Researcher: An arginine sits on a loop beside a hydrophobic patch of our target, the bacterial ribonuclease VapC. An 83-residue minibinder is modelled against that site.

Target sequence: MKLLDTNVLSALMRREPDARVVAWLDAQEPETVWTTTITVFEARYGLALLSEGRRRQALLASLEALLEDDLRWRVLPLDARAATLAAELAARRRRQGRPVDLRDTLIAGIALAHRATIVTRNRRHFADLEVDVVNPWAAD

Starting binder: KKSFLARHYFHLGQFFAKEILASGKVDGDKQKIIEETIKELKEYMNDDDDDDDDDDDDDDNSEKFKKFKKLDKKLLEIFLDIQ

This is the structural model for those sequences.
Amino acid sequence: MKLLDTNVLSALMRREPDARVVAWLDAQEPETVWTTTITVFEARYGLALLSEGRRRQALLASLEALLEDDLRWRVLPLDARAATLAAELAARRRRQGRPVDLRDTLIAGIALAHRATIVTRNRRHFADLEVDVVNPWAAD
Amino acid sequence: KKSFLARHYFHLGQFFAKEILASGKVDGDKQKIIEETIKELKEYMNDDDDDDDDDDDDDDNSEKFKKFKKLDKKLLEIFLDIQ
Repeated sequence: MKLLDTNVLSALMRREPDARVVAWLDAQEPETVWTTTITVFEARYGLALLSEGRRRQALLASLEALLEDDLRWRVLPLDARAATLAAELAARRRRQGRPVDLRDTLIAGIALAHRATIVTRNRRHFADLEVDVVNPWAAD
Repeated sequence: KKSFLARHYFHLGQFFAKEILASGKVDGDKQKIIEETIKELKEYMNDDDDDDDDDDDDDDNSEKFKKFKKLDKKLLEIFLDIQ
């Protein structure tokens, strides 16, 4: 189970998708590729901030196709267990003097609850977790 | 089991074609071109019979993908012209 973050989704939604992210995705078994409700929220919110127009409509169509056809709605929710683990992580990071980013902390809670791999451009944001973290832009 | 790029350009092509046809701004000749382009995209998506034994798509930038991208670009150009 591998959870795509917003940067990974965005790279796949572009008119010309990022070649490294595409190569990584095509190497995966389809049923193992998921995302989270946090990522869906961020993607839809980012599109809602764009001006009305054909660009926004095309990006929305790409997001909907990605969620429906590529992911088959494999979207993990922020449930009570994930929220509890995220809260514990946030408190631990605060005691260590580390910045607490709400988005990253909630995604981390979902990943911890499911022992899922986090797929992200920002590997260092999750380096303190006991879950695997993959950066599809870093081929090595 | 088509690559992500094949699915991506197929969905964009269908989106552009739907928007063009719904606009009511194309004549019968352009409508035929759009319908033939959709048919070609659908045929491309259905022609790959080897998805069980070989997932190696080292041809993703091949002539096949170049044709597919060209069909999408043609639909995009028509879409922009009717705006």

How do they meet?

Modeller: The arginine is target R15. The binder's first helix runs past it, from the patch around target V22 to the helix bearing A58 and A61. The binder's third helix reaches target R15, E16 and R54. All structures and mutation effects here are computed, not measured. Each variant is compared with the template, meaning the best design so far.

Researcher: Take L5→K/F79→W. Binder L5 rests against target P17 and V22, and binder F79 against target R54. Is this variant tighter or looser than the starting template?

Modeller: Looser, by prediction. It has no reliable placement, so its contacts are unknown. A charged lysine may suit that nonpolar surface badly, but the bulkier tryptophan could also be responsible.

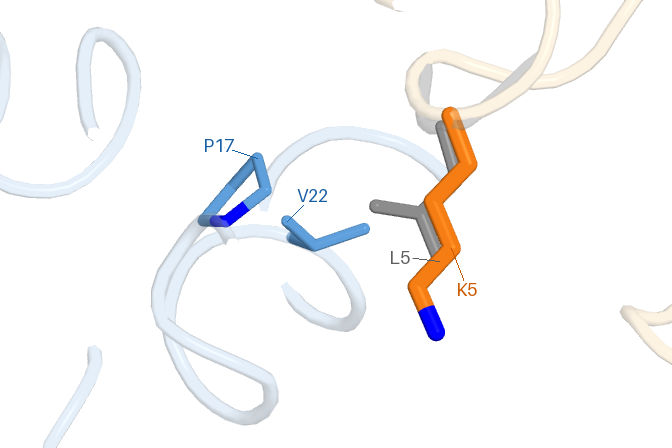
L5→K beside target P17 and V22, with the old side chain gray, the new one orange and target residues blue. Throughout, dashed lines are the polar contacts of just the one model drawn; the discussion ignores those that don't recur across predictions.

Researcher: In L5→I/Y9→E/Q83→R, the same leucine changes, along with Y9, which grazes target R15, E16 and P17, and Q83, which lies against target R54. Is this a poorer binder?

Modeller: Yes, it is predicted to be poorer, again without a trustworthy pose. Both variants that replace L5 lose ground, which hints that its shape matters, though neither changes it alone.

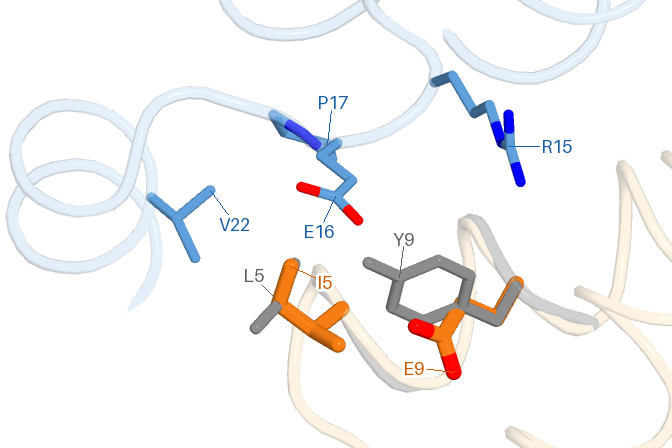
L5→I and Y9→E with target R15, E16, P17 and V22.

Researcher: Binder S3 brushes target D26, while F4 nestles among target L12, P17, V22, L25 and D70, its backbone hydrogen-bonded to D26. Does S3→I/F4→M disrupt association?

Modeller: Yes, modelled association suffers, and no dependable pose emerges. Flexible methionine may fill that pocket less well than a flat ring, although the S3 mutation could contribute.

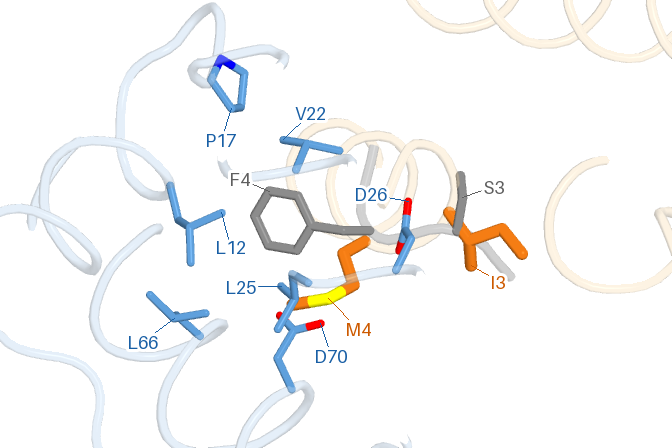
S3→I/F4→M laid onto the template's pose, near target L12, P17, V22, L25 and D26.

Researcher: What about H11→N/L12→M? Binder H11 touches target A65 and hydrogen-bonds to D69, and binder L12 leans on target R15. Tighter or looser?

Modeller: Much tighter in the prediction, and this becomes the template. N11 keeps the A65 contact and the D69 bond, while M12 lies across target A58, A61 and S62. Those small side chains plausibly leave room for a long, pliable methionine, but the credit belongs to the pair.

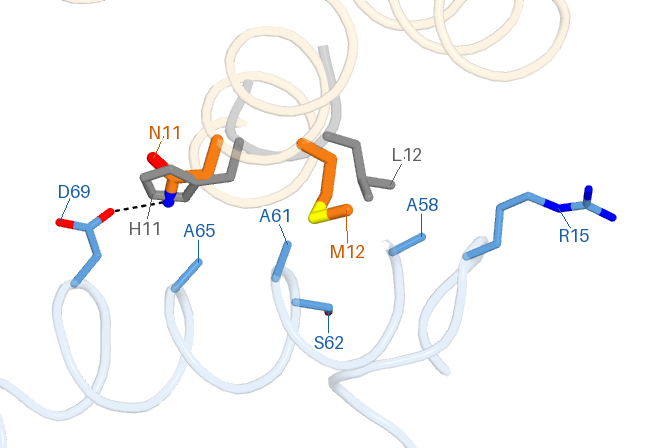
H11→N/L12→M with target R15, A58, A61, S62, A65 and D69.

Researcher: F79→D replaces the binder ring lying against target R54. Does that make a poorer binder?

Modeller: No, a better one is predicted, and the mutation is carried forward. D79 forms a salt bridge with R54, suggesting that this arginine favors a partner able to bond with it over a plain ring. Other contacts shift too, with binder Y9 meeting target P17 and binder F15 meeting target A58.

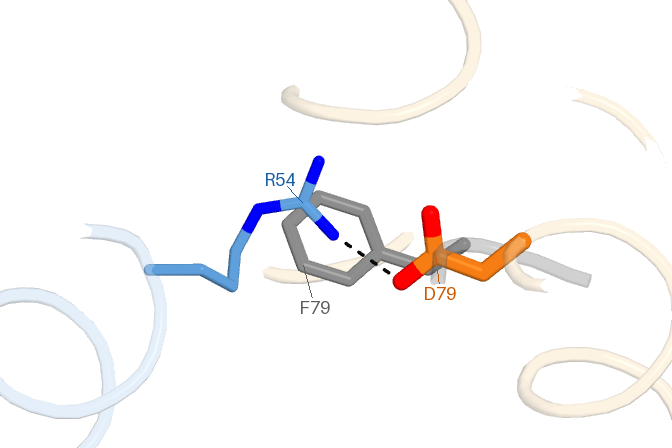
F79→D beside target R54, with the old binder laid onto the new pose.

Researcher: K73→D/D79→Y/I82→L changes that bridging aspartate and two binder residues with no steady target contact. Is association disrupted?

Modeller: No, predicted association is promoted, and all three enter the template. Y79 lies against target R54 and hydrogen-bonds to its backbone and to target Q57. L82 also meets R54, and D73 pairs with target R15, though near the like charge of E16. Tyrosine may serve by combining a ring with a polar tip, but its share cannot be separated.

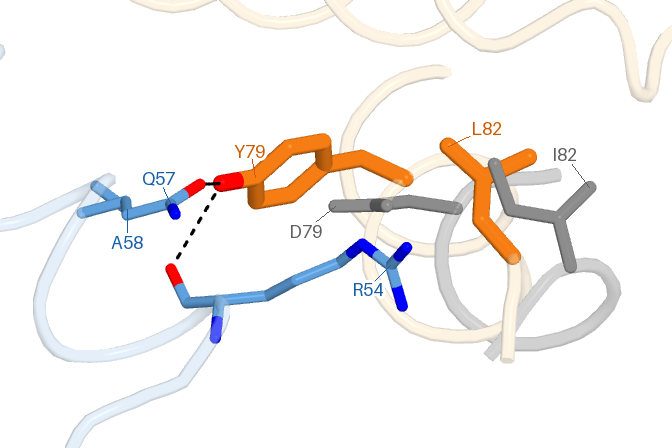
D79→Y and I82→L with target R54, Q57 and A58, the old binder laid onto the new pose.

Researcher: Binder R7 forms a salt bridge with target D70, and binder E19 only skims target Q57. Is R7→I/E19→D tighter or looser?

Modeller: Far looser, as computed, with no convincing placement. Isoleucine cannot pair with a carboxylate, so losing the bridge is the likelier cause, although E19 changes too.

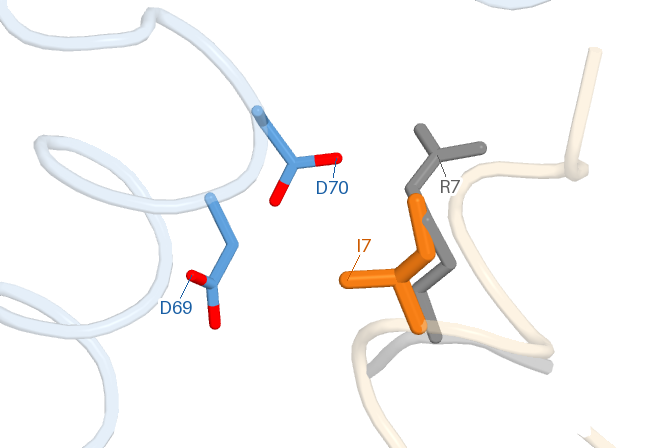
R7→I near target D69 and D70.

Researcher: In D72→H/Q83→N, binder D72 starts out bridged to target R15, and Q83 now hardly reaches target R54. Is the variant a poorer binder?

Modeller: No, it is expected to bind better and becomes the template. H72 has no steady target contact, N83 stays marginal, and binder Y9 loses its contacts with R15. The contacts do not explain this gain.

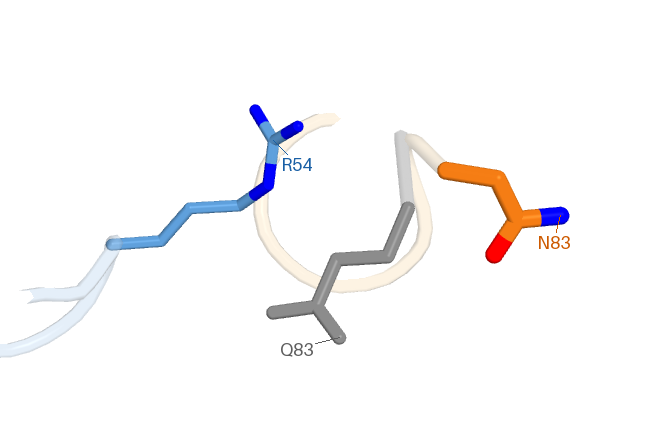
Q83→N beside target R54.

Researcher: Binder F15 covers target Q57, A58 and A61, and binder L76 rests on target R15. Does F15→Q/L76→F disrupt association?

Modeller: Yes, predicted association weakens, so the template stays. Q15 retains only A61, while F76 still touches R15. The alanines probably favor a broad nonpolar face over an amide, though F76 may carry its own cost.

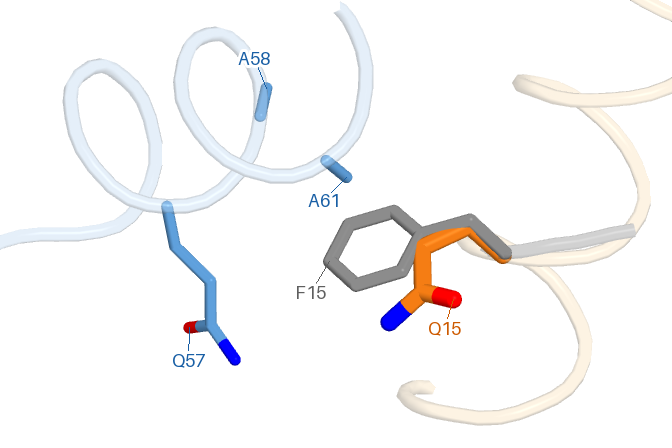
F15→Q with target Q57, A58 and A61.

Researcher: Consider F4→M/H8→Y/D73→I. Binder F4 fills its pocket, now including target L66. H8 touches target P17 and hydrogen-bonds to the backbone of R14 and R15, while D73 sits near target E16. Tighter or looser?

Modeller: Far looser in the model, and the pose is uncertain. Tyrosine probably cannot reproduce histidine's bonding geometry, and methionine again removes the pocket's ring, but no mutation is isolated.

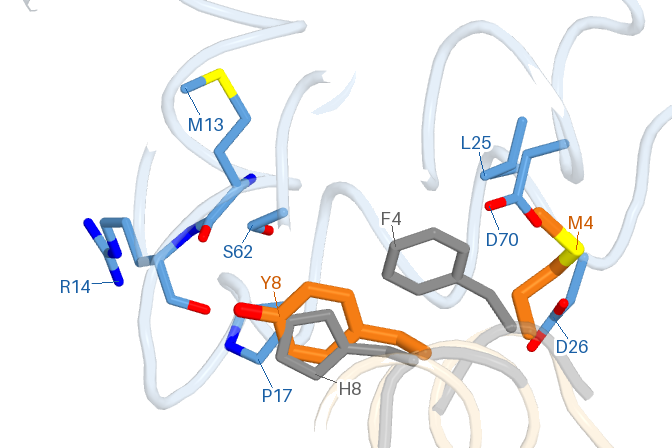
F4→M and H8→Y laid onto the template's pose, near target M13, R14, P17, L25 and D70.

Researcher: F15→L/L80→I changes the ring over target Q57, A58 and A61, plus a leucine touching target R55. Is this a poorer binder?

Modeller: Yes, much poorer by prediction. L15 keeps both alanines but loses Q57, and I80 leaves R55, only grazing target R15 and R54. Binder Y79 also loses its bond to the R54 backbone. Both replacements are hydrophobic, so size and shape seem to matter at one or both positions.

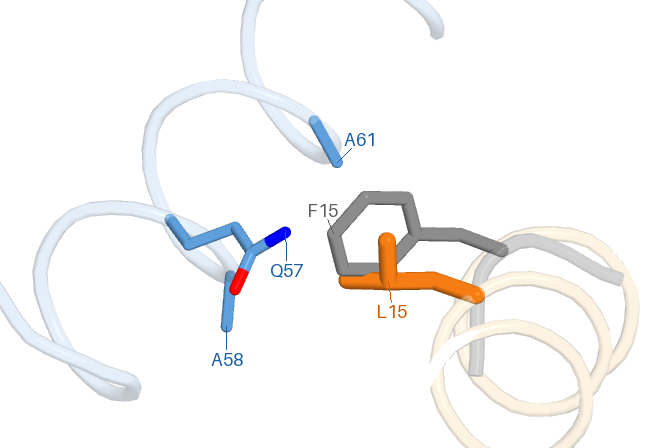
F15→L with target Q57, A58 and A61.

Researcher: F15→N/K69→F alters that same ring and the binder lysine bridged to target E16. Does it disrupt association?

Modeller: Yes, severely, according to the prediction. The pose shifts, with N15 hydrogen-bonding to target D69 and F69 lying on target R15. Binder F4 loses target P17 and V22, and L5 loses V22. Removing the ring and the bridge together may let the binder slide out of register.

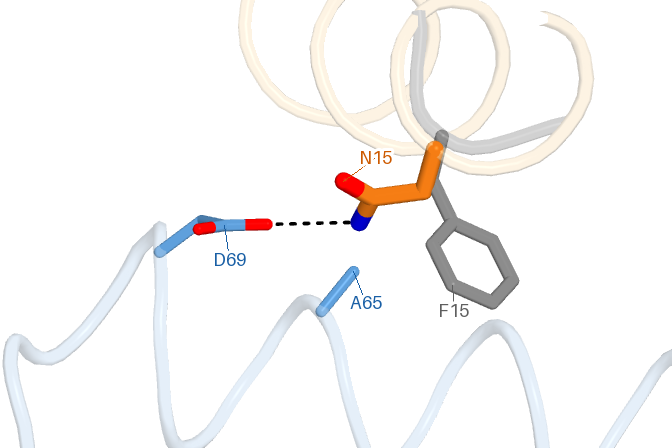
F15→N with target A65 and D69, the old binder laid onto the new pose.

Researcher: Binder Y9 hydrogen-bonds to target E16, and L76 lies against target R15. Is Y9→S/L76→F tighter or looser?

Modeller: Much looser, as modelled. S9 makes no steady contact, while F76 stays on R15. Salt bridges appear from binder R7 to target D69 and from binder E77 to R15, without rescuing it. Serine is probably too short to reach E16, but both variants carrying F76 fare worse, so it remains a suspect.

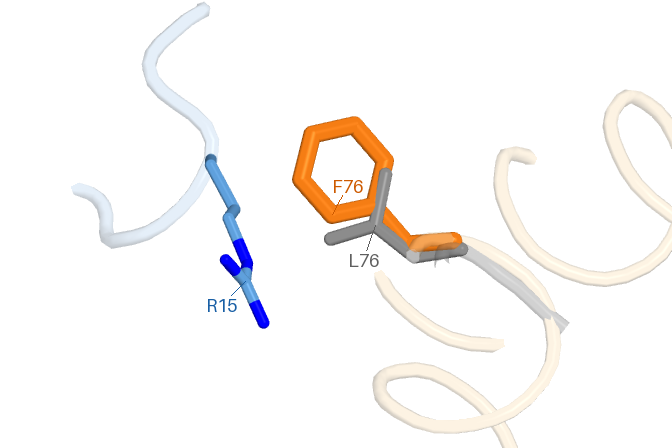
L76→F beside target R15.

Researcher: F4→Y alone changes the ring among target L12, P17, V22, L25, L66 and D70. Is that a poorer binder?

Modeller: No, predicted binding is about equivalent, and the template keeps F4. Y4 preserves those contacts and adds a hydrogen bond to the backbone of target L12. That bond may merely repay the cost of stripping water from the hydroxyl.

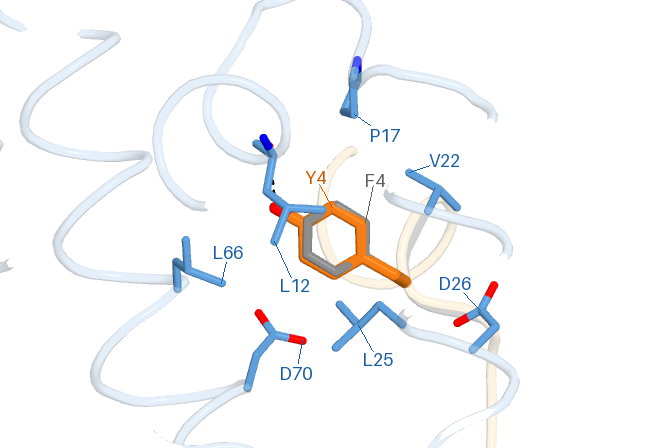
F4→Y among target L12, P17, V22, L25, D26, L66 and D70.

Researcher: F4→V/N11→R changes the pocket residue and the asparagine that touches target A65 and bonds to D69. Is association disrupted?

Modeller: Yes, computed association is weaker. V4 touches target V22, L25 and D26 but misses L12, P17, L66 and D70. R11 forms salt bridges with target D69 and D70, while binder H8 loses its bond to the R15 backbone. An underfilled pocket likely outweighs the added charge pairs.

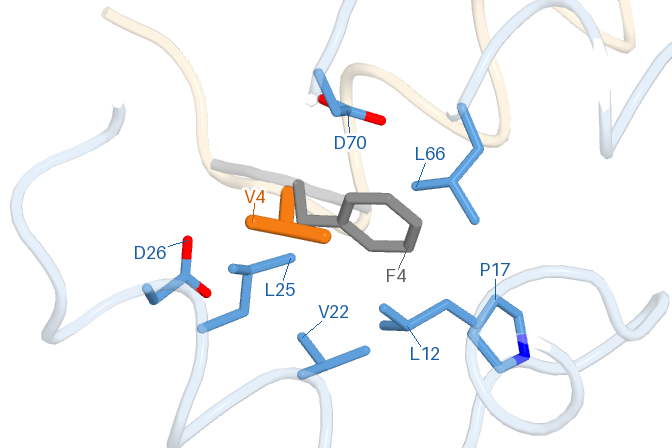
F4→V with target L12, P17, V22, L25, D26, L66 and D70.

Researcher: In F4→Y/F16→Y/F65→L, binder F4 occupies the pocket, F16 touches target A58, and F65 has no steady target contact. Tighter or looser?

Modeller: Looser, by prediction. Y4 behaves as before, Y16 scarcely reaches A58, and L65 makes no steady contact. Since F4→Y alone is neutral, the cost probably comes from poorer packing at position 16 or an effect of position 65 on the binder's own fold.

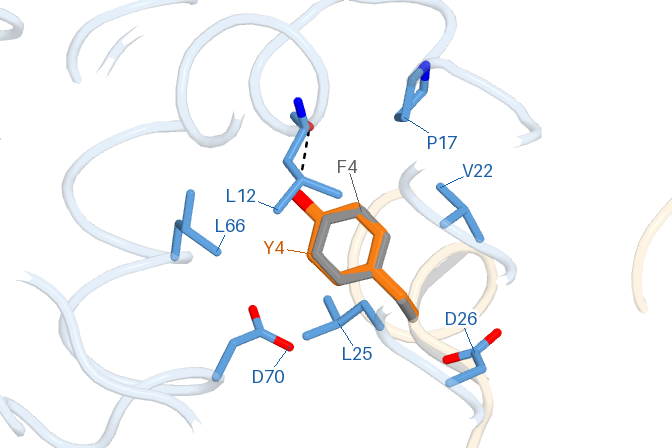
F4→Y near target L12, P17, V22, L25 and L66.

Researcher: F4→Y/K66→Q pairs the same pocket mutation with one at a binder lysine lacking steady target contact. Is this a poorer binder?

Modeller: No, its expected affinity roughly matches the template's, and neither mutation is kept. Y4 again bonds to the backbone of target L12, and Q66 finds no steady partner, so both appear tolerated.

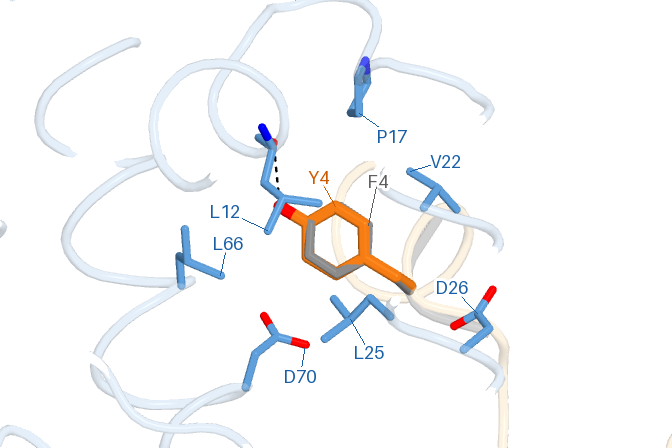
F4→Y surrounded by target L12, P17, V22, L25 and D70.

Researcher: With F4 in its pocket and binder M12 across target A58, A61 and S62, does F4→V/M12→F disrupt association?

Modeller: Yes, the predicted disruption is large, with no reliable pose. Valine probably underfills the pocket again, and a rigid ring at position 12 may not fit where methionine does.

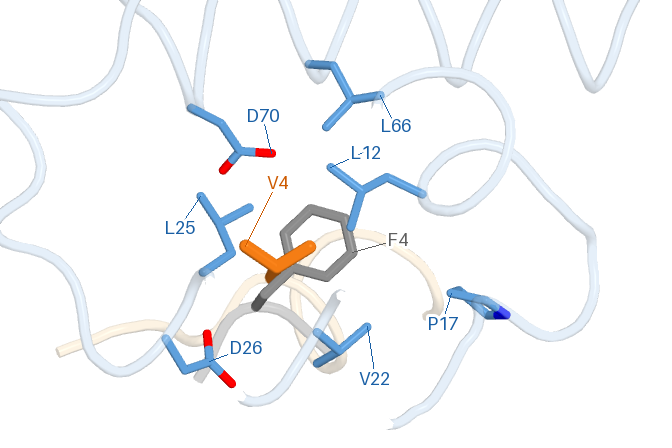
F4→V amid target L12, P17, V22, L25 and L66.

Researcher: Which design comes out best overall?

Modeller: The template carrying H11→N/L12→M/D72→H/K73→D/F79→Y/I82→L/Q83→N. It is predicted to bind far better than the start, with a confidently modelled interface.

Final binder: KKSFLARHYFNMGQFFAKEILASGKVDGDKQKIIEETIKELKEYMNDDDDDDDDDDDDDDNSEKFKKFKKLHDKLLEIYLDLN

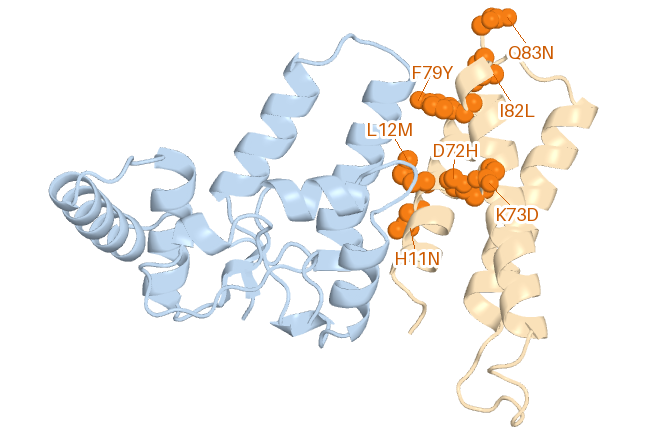
The final complex, with the target pale blue, the binder pale orange and side chains that differ from the start as orange spheres.

Researcher: So what does this target want from a binder?

Modeller: The predictions favor an aromatic ring, phenylalanine or tyrosine, at binder position 4, in the pocket lined by target L12, P17, V22, L25 and L66, with binder L5 alongside. Over target A58 and A61, they favor a flexible methionine at position 12 and a broad phenylalanine at 15.

Around those anchors, they favor well-placed polar partners: binder R7 for target D70, N11 for target D69, H8 for the target loop's backbone, and Y9 and K69 for target E16. Near target R54, aspartate at position 79 does better than phenylalanine, and tyrosine accompanied by D73 and L82 does better still. Binder L76 and L80 rest against target R15 and R55.

The predictions argue against nonaromatic residues at positions 4 and 15, and against giving up those polar partners, though most of that evidence comes from combined mutations. They also caution against adding bonds at the expense of fit, since extra salt bridges fail to rescue variants that lose established contacts.